# A nanobody against a Rheinheimera zinc finger protein

The target was a zinc finger DksA/TraR C4-type domain-containing protein from Rheinheimera.

Target sequence: MSITPQIVAKQRLVAELSELEQQIKAELRSEQHQLGTELLMVLEQHLVSFWPDLTKGRLYWPLQKSMSRLEAVLAALSQLDLNMYGICADCEKNIEPERLLHDPATQRCSRCQSLFK

Starting nanobody, numbered sequentially along the chain: QVQLVESGGGLVQPGGSLRLSCAASGFTLSHYLTAWFRQAPGKEREGVSWLFKKSGRTTYVDSVKDRFTISRHNANNTVYLQMNMLKPEDTAIYYCAAAKGRGRLSLPPTYLYWGQGTQVTVSS

A model of the two together, with the target as the first chain:
Amino acid sequence: MSITPQIVAKQRLVAELSELEQQIKAELRSEQHQLGTELLMVLEQHLVSFWPDLTKGRLYWPLQKSMSRLEAVLAALSQLDLNMYGICADCEKNIEPERLLHDPATQRCSRCQSLFK
Amino acid sequence: QVQLVESGGGLVQPGGSLRLSCAASGFTLSHYLTAWFRQAPGKEREGVSWLFKKSGRTTYVDSVKDRFTISRHNANNTVYLQMNMLKPEDTAIYYCAAAKGRGRLSLPPTYLYWGQGTQVTVSS
Repeated sequence: MSITPQIVAKQRLVAELSELEQQIKAELRSEQHQLGTELLMVLEQHLVSFWPDLTKGRLYWPLQKSMSRLEAVLAALSQLDLNMYGICADCEKNIEPERLLHDPATQRCSRCQSLFK
Repeated sequence: QVQLVESGGGLVQPGGSLRLSCAASGFTLSHYLTAWFRQAPGKEREGVSWLFKKSGRTTYVDSVKDRFTISRHNANNTVYLQMNMLKPEDTAIYYCAAAKGRGRLSLPPTYLYWGQGTQVTVSS
């Protein structure tokens, strides 16, 4: 196997990051309200890694899901860069490999996820 | 009152060593992921070392790996950064920070609590 699981996970996360960036921009461009136009102008002046923080307090319900997913993807990419990928955020044990295979942005093992609800 | 206070900074020659301390009051450090950040003049604040809250795992950016060691002494609620083989590029204000252990750990907004910083200057 010439491709490791972490390389594949990183490729998937980078691809999803690009898709989320375009999806969020498209959602804001389709808004007929001044709020959507103003938020888009703010986001386009900053790196995508800061977008979840920039929208805190401004985020209305339609973007909440997209921003939550963006934050998870960014967290996983940061963890790959820091050699901390696949470690549960709560108990700090290894996340099950099948969970990471299913969703490379997974932040919790199955046990801790069930307690988080 | 929650507080983080750094100490141990100073002026040192290249190749020298310093040990930074970060004492916490008002909360228990071992319940948080702790990190050291640094900010050189004209640059953005960057993370350099991290200590996990439960496992005690540590990680470092490549530029300080094998020269810096983060550790925690629970009895005095203090986290340390032992800095060896210091270089002029290590010159910065060093900050300790605490987070609940989730998110984008290299980014300052992830952290709930910050110290005021301690200056480290490495020059001949």

Nothing here was measured: every structure and every effect on binding was predicted.

## Around target M84 and I87

Round 1 tested R57L, and the predicted effect was inconsequential. The CDR2 arginine had rested against target I87, which the leucine only grazed, suggesting that this contact mattered little. The starting design remained the reference, the best design so far and the basis for the next change.

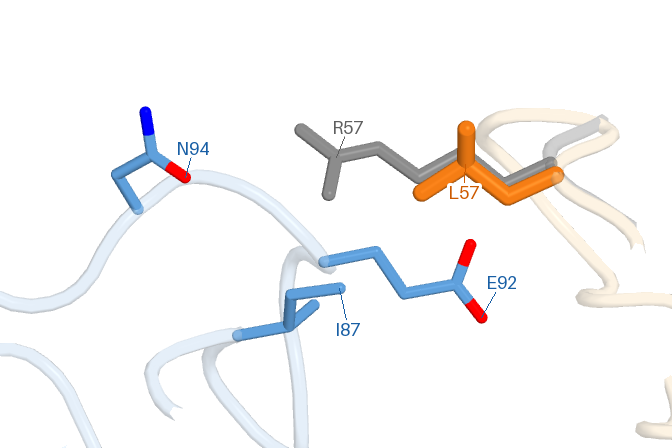
R57L near target I87, E92 and N94, with the old side chain gray, the new one orange and the target's residues blue. Dashes in these pictures mark polar contacts in a single prediction; the text goes by what most predictions agree on, which may be fewer bonds.

In round 2, predicted binding by the L105E variant trailed far behind that of the reference. The CDR3 leucine had lain against target M84, whereas the glutamate variant could not be placed reliably. A charge probably suited this hydrophobic contact poorly.

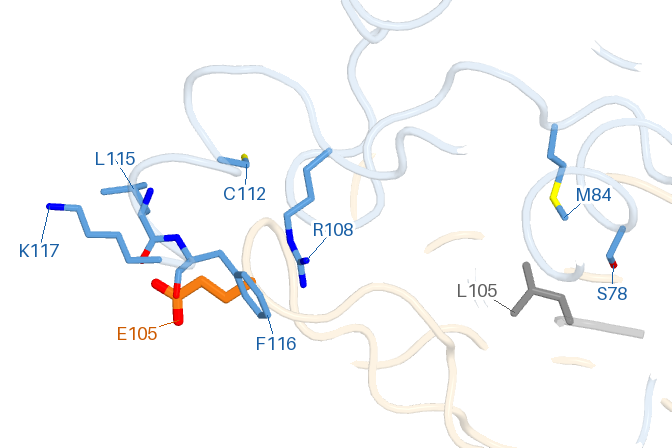
L105E laid onto the earlier design's pose, with target residues including S78, M84 and R108.

For the T59K variant of round 3, the modelled interface bound worse. This CDR2 position still touched target M84, but its hydrogen bond moved from the backbone of target L82 to that of N83. Binder R104 also lost its salt bridge to target E71, and binder L107 left target S49, so the longer side chain may have unsettled the wider fit.

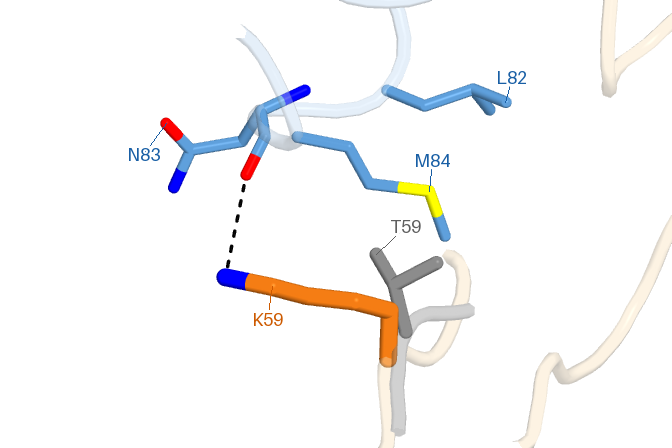
T59K beside target L82, N83 and M84.

## The target's helices and its E92 loop

With K53Y+P109G in round 4, predicted binding held steady. CDR2 position 53 gave up a backbone hydrogen bond to target E92, and CDR3 position 109 nearly lost touch with target D53. New packing elsewhere, including binder L105 against target L82, may have compensated.

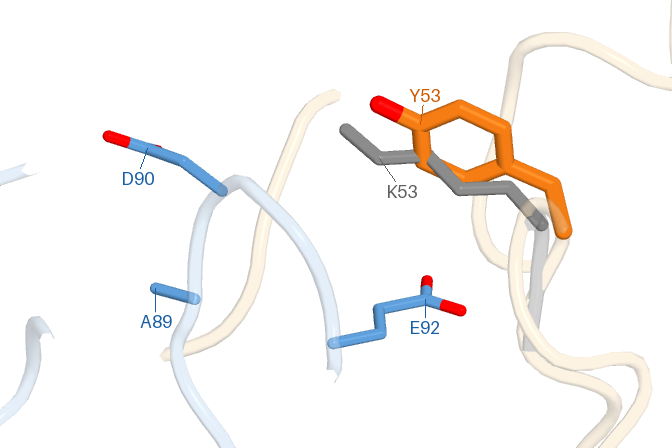
K53Y near target A89, D90 and E92.

Round 5 tried L105S+Y111F, and computed binding dropped steeply. The serine lost the leucine's contact with target M84, the binder shifted, and its T59 and R104 lost hydrogen bonds to the target backbone. Binder position 111 had no lasting contact before or after. Together with round 2, this suggested a need for a hydrophobic residue at 105, although neither change was tested alone.

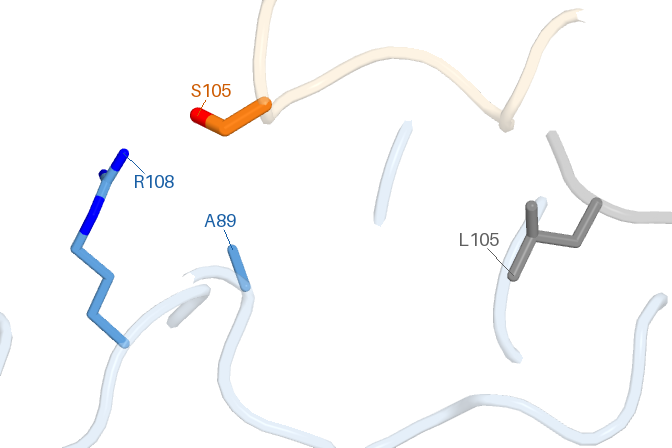
L105S near target A89 and R108, with the old binder laid onto the new pose.

Applied in round 6, L107H was predicted to benefit binding. The CDR3 leucine had touched target S49; the histidine instead lay against target F50 and D53 and hydrogen-bonded to D53. A polar ring plausibly suited this pairing of aromatic and acidic neighbours. The backbone of binder G103 also gained a hydrogen bond to target Q79. L107H was carried forward.

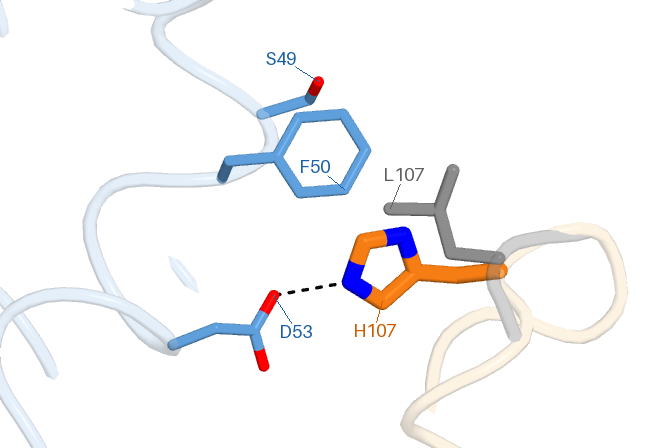
L107H beside target S49, F50 and D53.

Round 7 tested S55L+H107R, and the predicted verdict was neutral. Arginine traded the histidine's contacts for a salt bridge to target D53. In CDR2, leucine replaced the serine's side-chain hydrogen bond to target E92 with packing against target E92 and K93, while the backbone bond survived. The exchanges apparently balanced, and neither was kept.

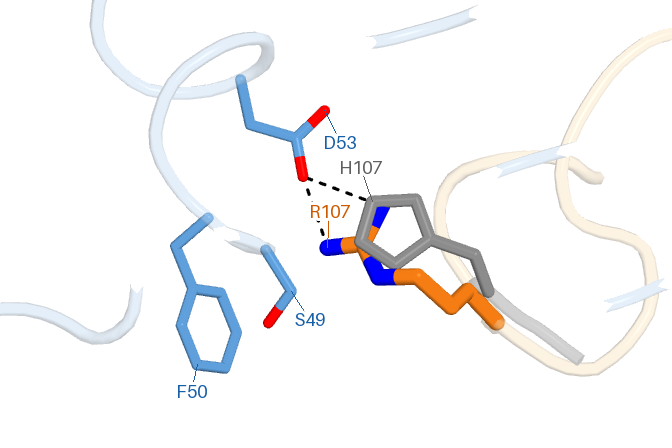
H107R beside target S49, F50 and D53.

In round 8, predicted binding by the F52M+R104T variant resembled that of the reference. The CDR2 methionine still met target M84 and E92, but not I87. In CDR3, the threonine lacked the arginine's salt bridges to target D53 and E71 but hydrogen-bonded to the backbone of target A75, while binder S106 gained a bond to target S78. These new polar contacts may have covered the loss.

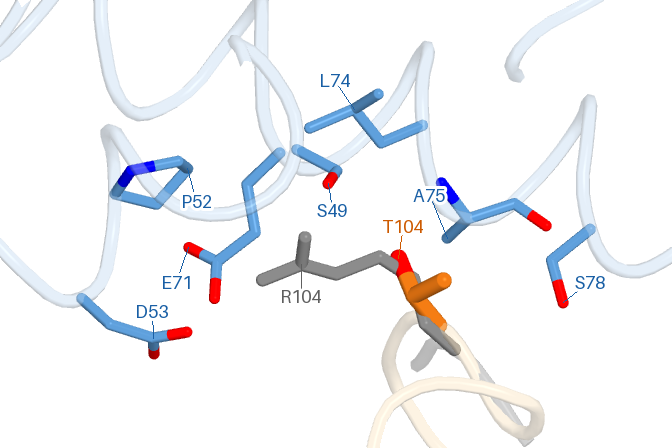
R104T among target residues including D53, E71, A75 and S78.

For the F52Y variant of round 9, the modelled interface bound much as before. Tyrosine met target M84, I87 and E92 just as phenylalanine had, and its hydroxyl added no hydrogen bond to the target. The reference kept F52.

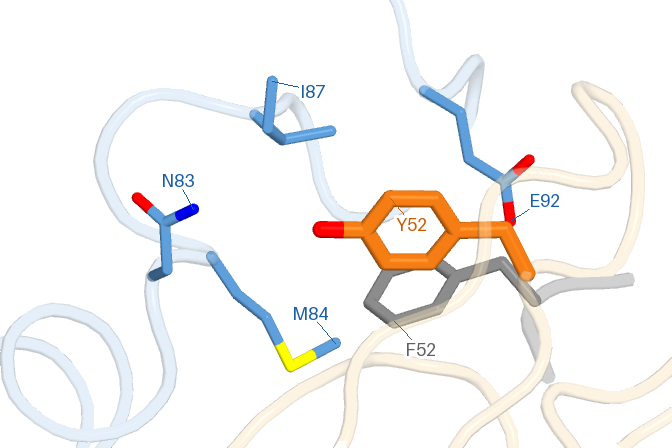
F52Y beside target N83, M84, I87 and E92.

With R104G in round 10, predicted binding weakened greatly. The arginine had bridged target D53 and E71, bonded to the backbone of S49 and lain along L74, A75 and S78. Glycine merely brushed the last two and, unlike threonine, had no side chain to offer in exchange. It may also have loosened the loop.

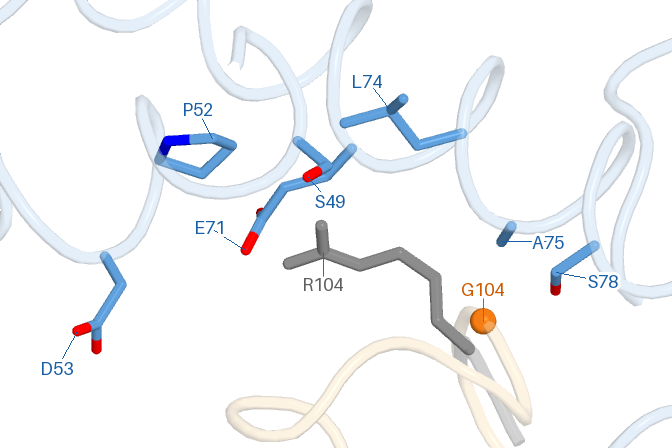
R104G among target residues including S49, D53, E71 and L74.

Round 11 tried S55T, and computed binding held steady. Threonine preserved both hydrogen bonds to target E92, as might be expected of another small hydroxyl-bearing residue. Its extra packing there brought no evident gain, and the change was not kept.

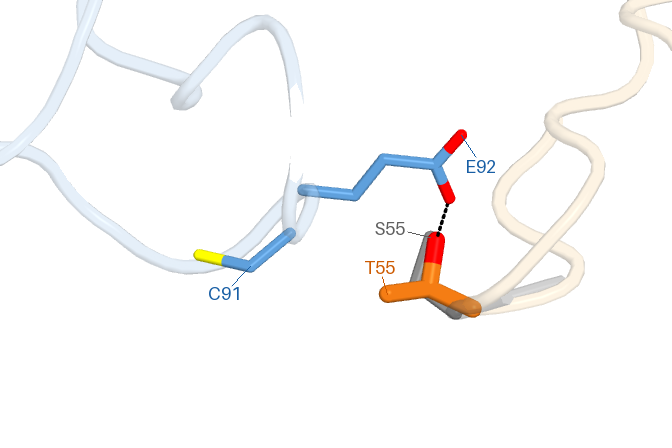
S55T beside target C91 and E92.

Applied in round 12, F52R was predicted to be neutral for binding. Arginine touched target E92 but left M84 and I87, and binder T59 lost its bond to target L82. Neighbours seemed to fill in: binder W50 reached target M84, and binder K53 bonded to the backbone of target A89.

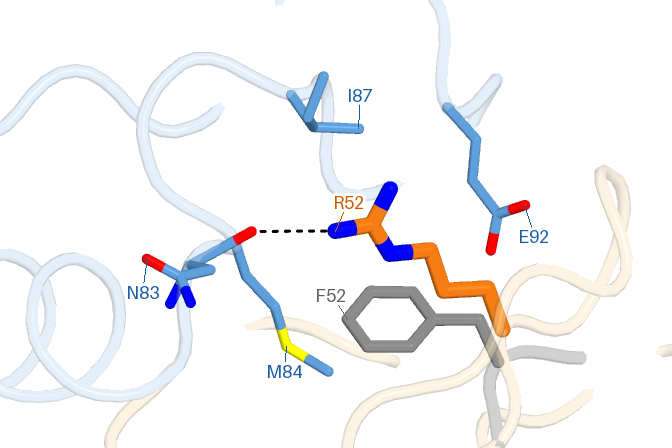
F52R near target N83, M84, I87 and E92.

Round 13 tested R104L+P109Y, and the predicted effect was strongly detrimental. Leucine retained contact with target L74 and S78 but made none of the arginine's polar bonds, while tyrosine lay against target F50 as well as D53. Binder G103 lost its bond to target Q79. A need for polar bonding at 104 would fit rounds 8 and 10, though the tyrosine could have shared the blame.

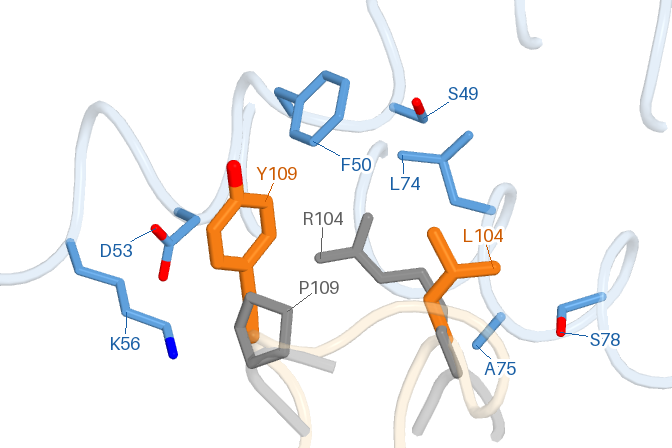
R104L+P109Y with target residues including F50, D53, L74 and S78.

## Target Q79 and the loop from I87 to E92

In round 14, predicted binding by the R102A variant surpassed that of the reference. The CDR3 arginine had touched target A89 and R108, bringing two positive charges close together. Alanine only skimmed target Q79 and A89, so the gain probably came from relieving repulsion or crowding. R102A joined L107H in the reference.

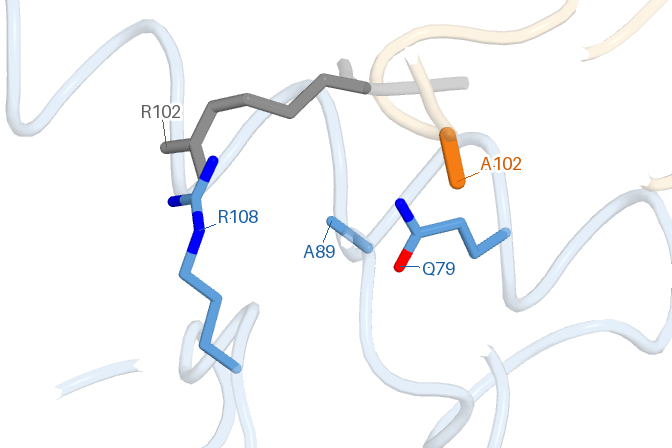
R102A near target Q79, A89 and R108.

For the F52Y+T110S variant of round 15, the modelled interface bound better. Tyrosine reached target I87, which the phenylalanine in this reference no longer did, and the CDR3 serine lightly touched target E71, where threonine had made no lasting contact. Binder K54 gained a bond to the backbone of target D90, and binder L105 met target Q79. Since F52Y alone had been neutral earlier, the gain could have reflected T110S, the pairing or the new background. Both changes were carried forward.

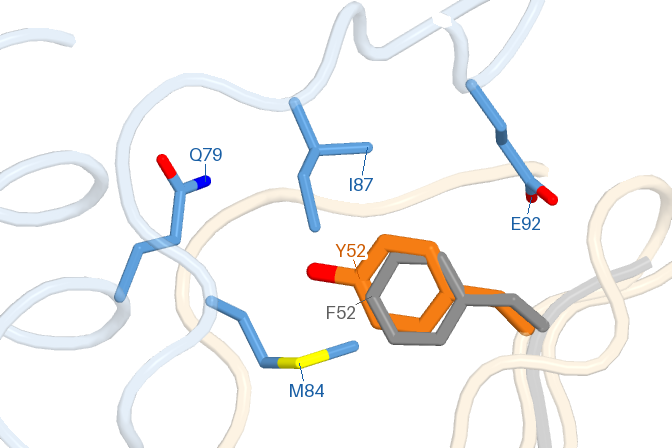
F52Y beside target Q79, M84, I87 and E92.

With Y52W in round 16, predicted binding weakened. Tryptophan touched the same target residues as tyrosine, but binder K54, R57 and T59 lost their hydrogen bonds to target D90, N94 and L82, respectively. The larger ring may have pushed the rest of CDR2 out of place.

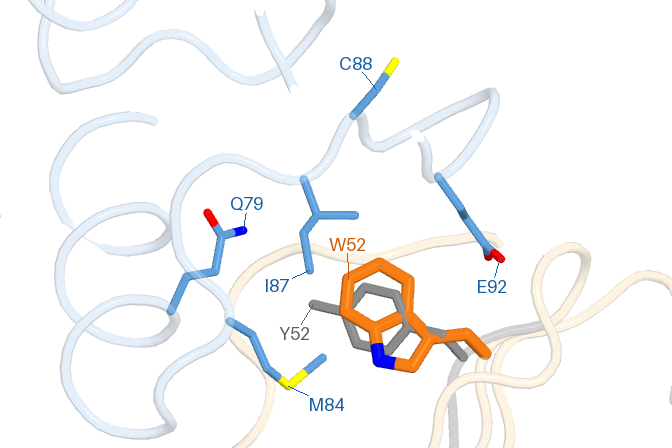
Y52W among target residues including M84, I87 and E92.

Round 17 tried K54M, and computed binding stayed about level. Methionine kept this CDR2 position against target C91 and E92, with the backbone bond to E92 intact. Only the bond to the backbone of target D90 disappeared, which suggested that it was dispensable.

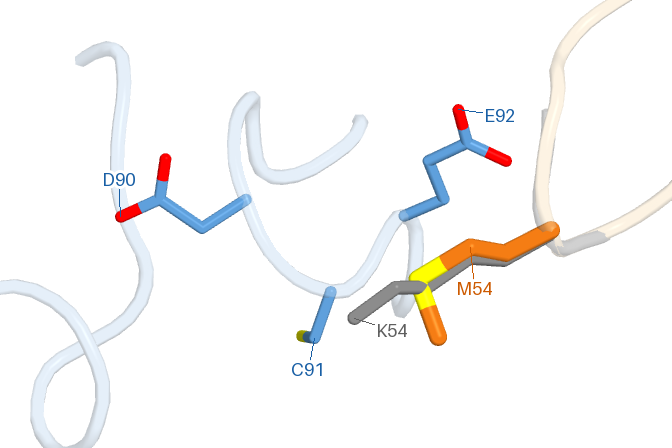
K54M beside target D90, C91 and E92.

Applied in round 18, A102W was predicted to harm binding. Tryptophan pressed against target C88 and A89 and hydrogen-bonded to their backbone, but binder K54 lost contact with target C91, and binder L105 with target Q79. Its bulk seemed to win local contacts at the expense of the surrounding fit.

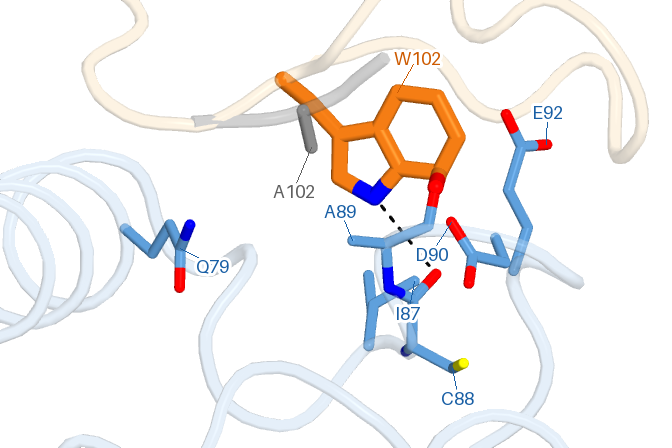
A102W among target residues including Q79, C88 and A89.

## The interface as a whole

The best design was that of round 15, carrying F52Y+R102A+L107H+T110S. It was predicted to bind far better than the starting nanobody, and its interface was modelled with confidence.

Final sequence: QVQLVESGGGLVQPGGSLRLSCAASGFTLSHYLTAWFRQAPGKEREGVSWLYKKSGRTTYVDSVKDRFTISRHNANNTVYLQMNMLKPEDTAIYYCAAAKGAGRLSHPPSYLYWGQGTQVTVSS

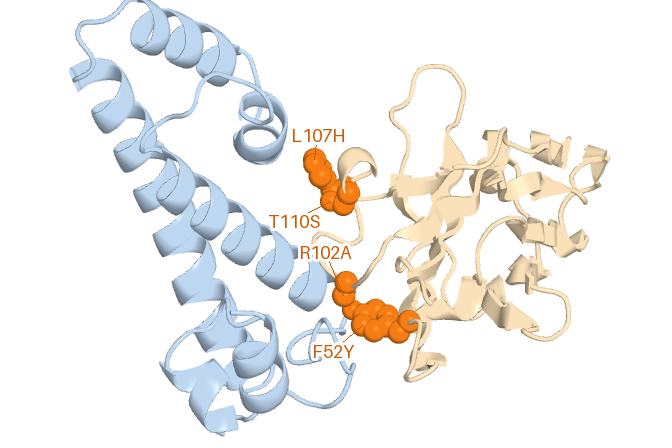
The final complex, with the target pale blue, the binder pale orange and the side chains that differ from the start as orange spheres.

In CDR3, the predictions favored a hydrophobic L105 against target L82 and M84, a histidine at 107 able to meet target F50 and bond to D53, and a small, uncharged residue at 102. They also favored polar bonding from binder position 104 to the target's helices: arginine paired with target D53 and E71, while threonine was tolerated alongside F52M.

In CDR2, they favored keeping T59 bonded to the backbone of target L82, with tyrosine at 52, in the company of S110, covering target M84, I87 and E92. Binder positions 53 to 55 held target E92 largely through their backbone and, like position 57, accepted other side chains.

The predictions counted against glutamate and probably serine at binder position 105, glycine and possibly leucine at 104, lysine at 59, a positive charge at 102 near target R108, and tryptophan at either 52 or 102.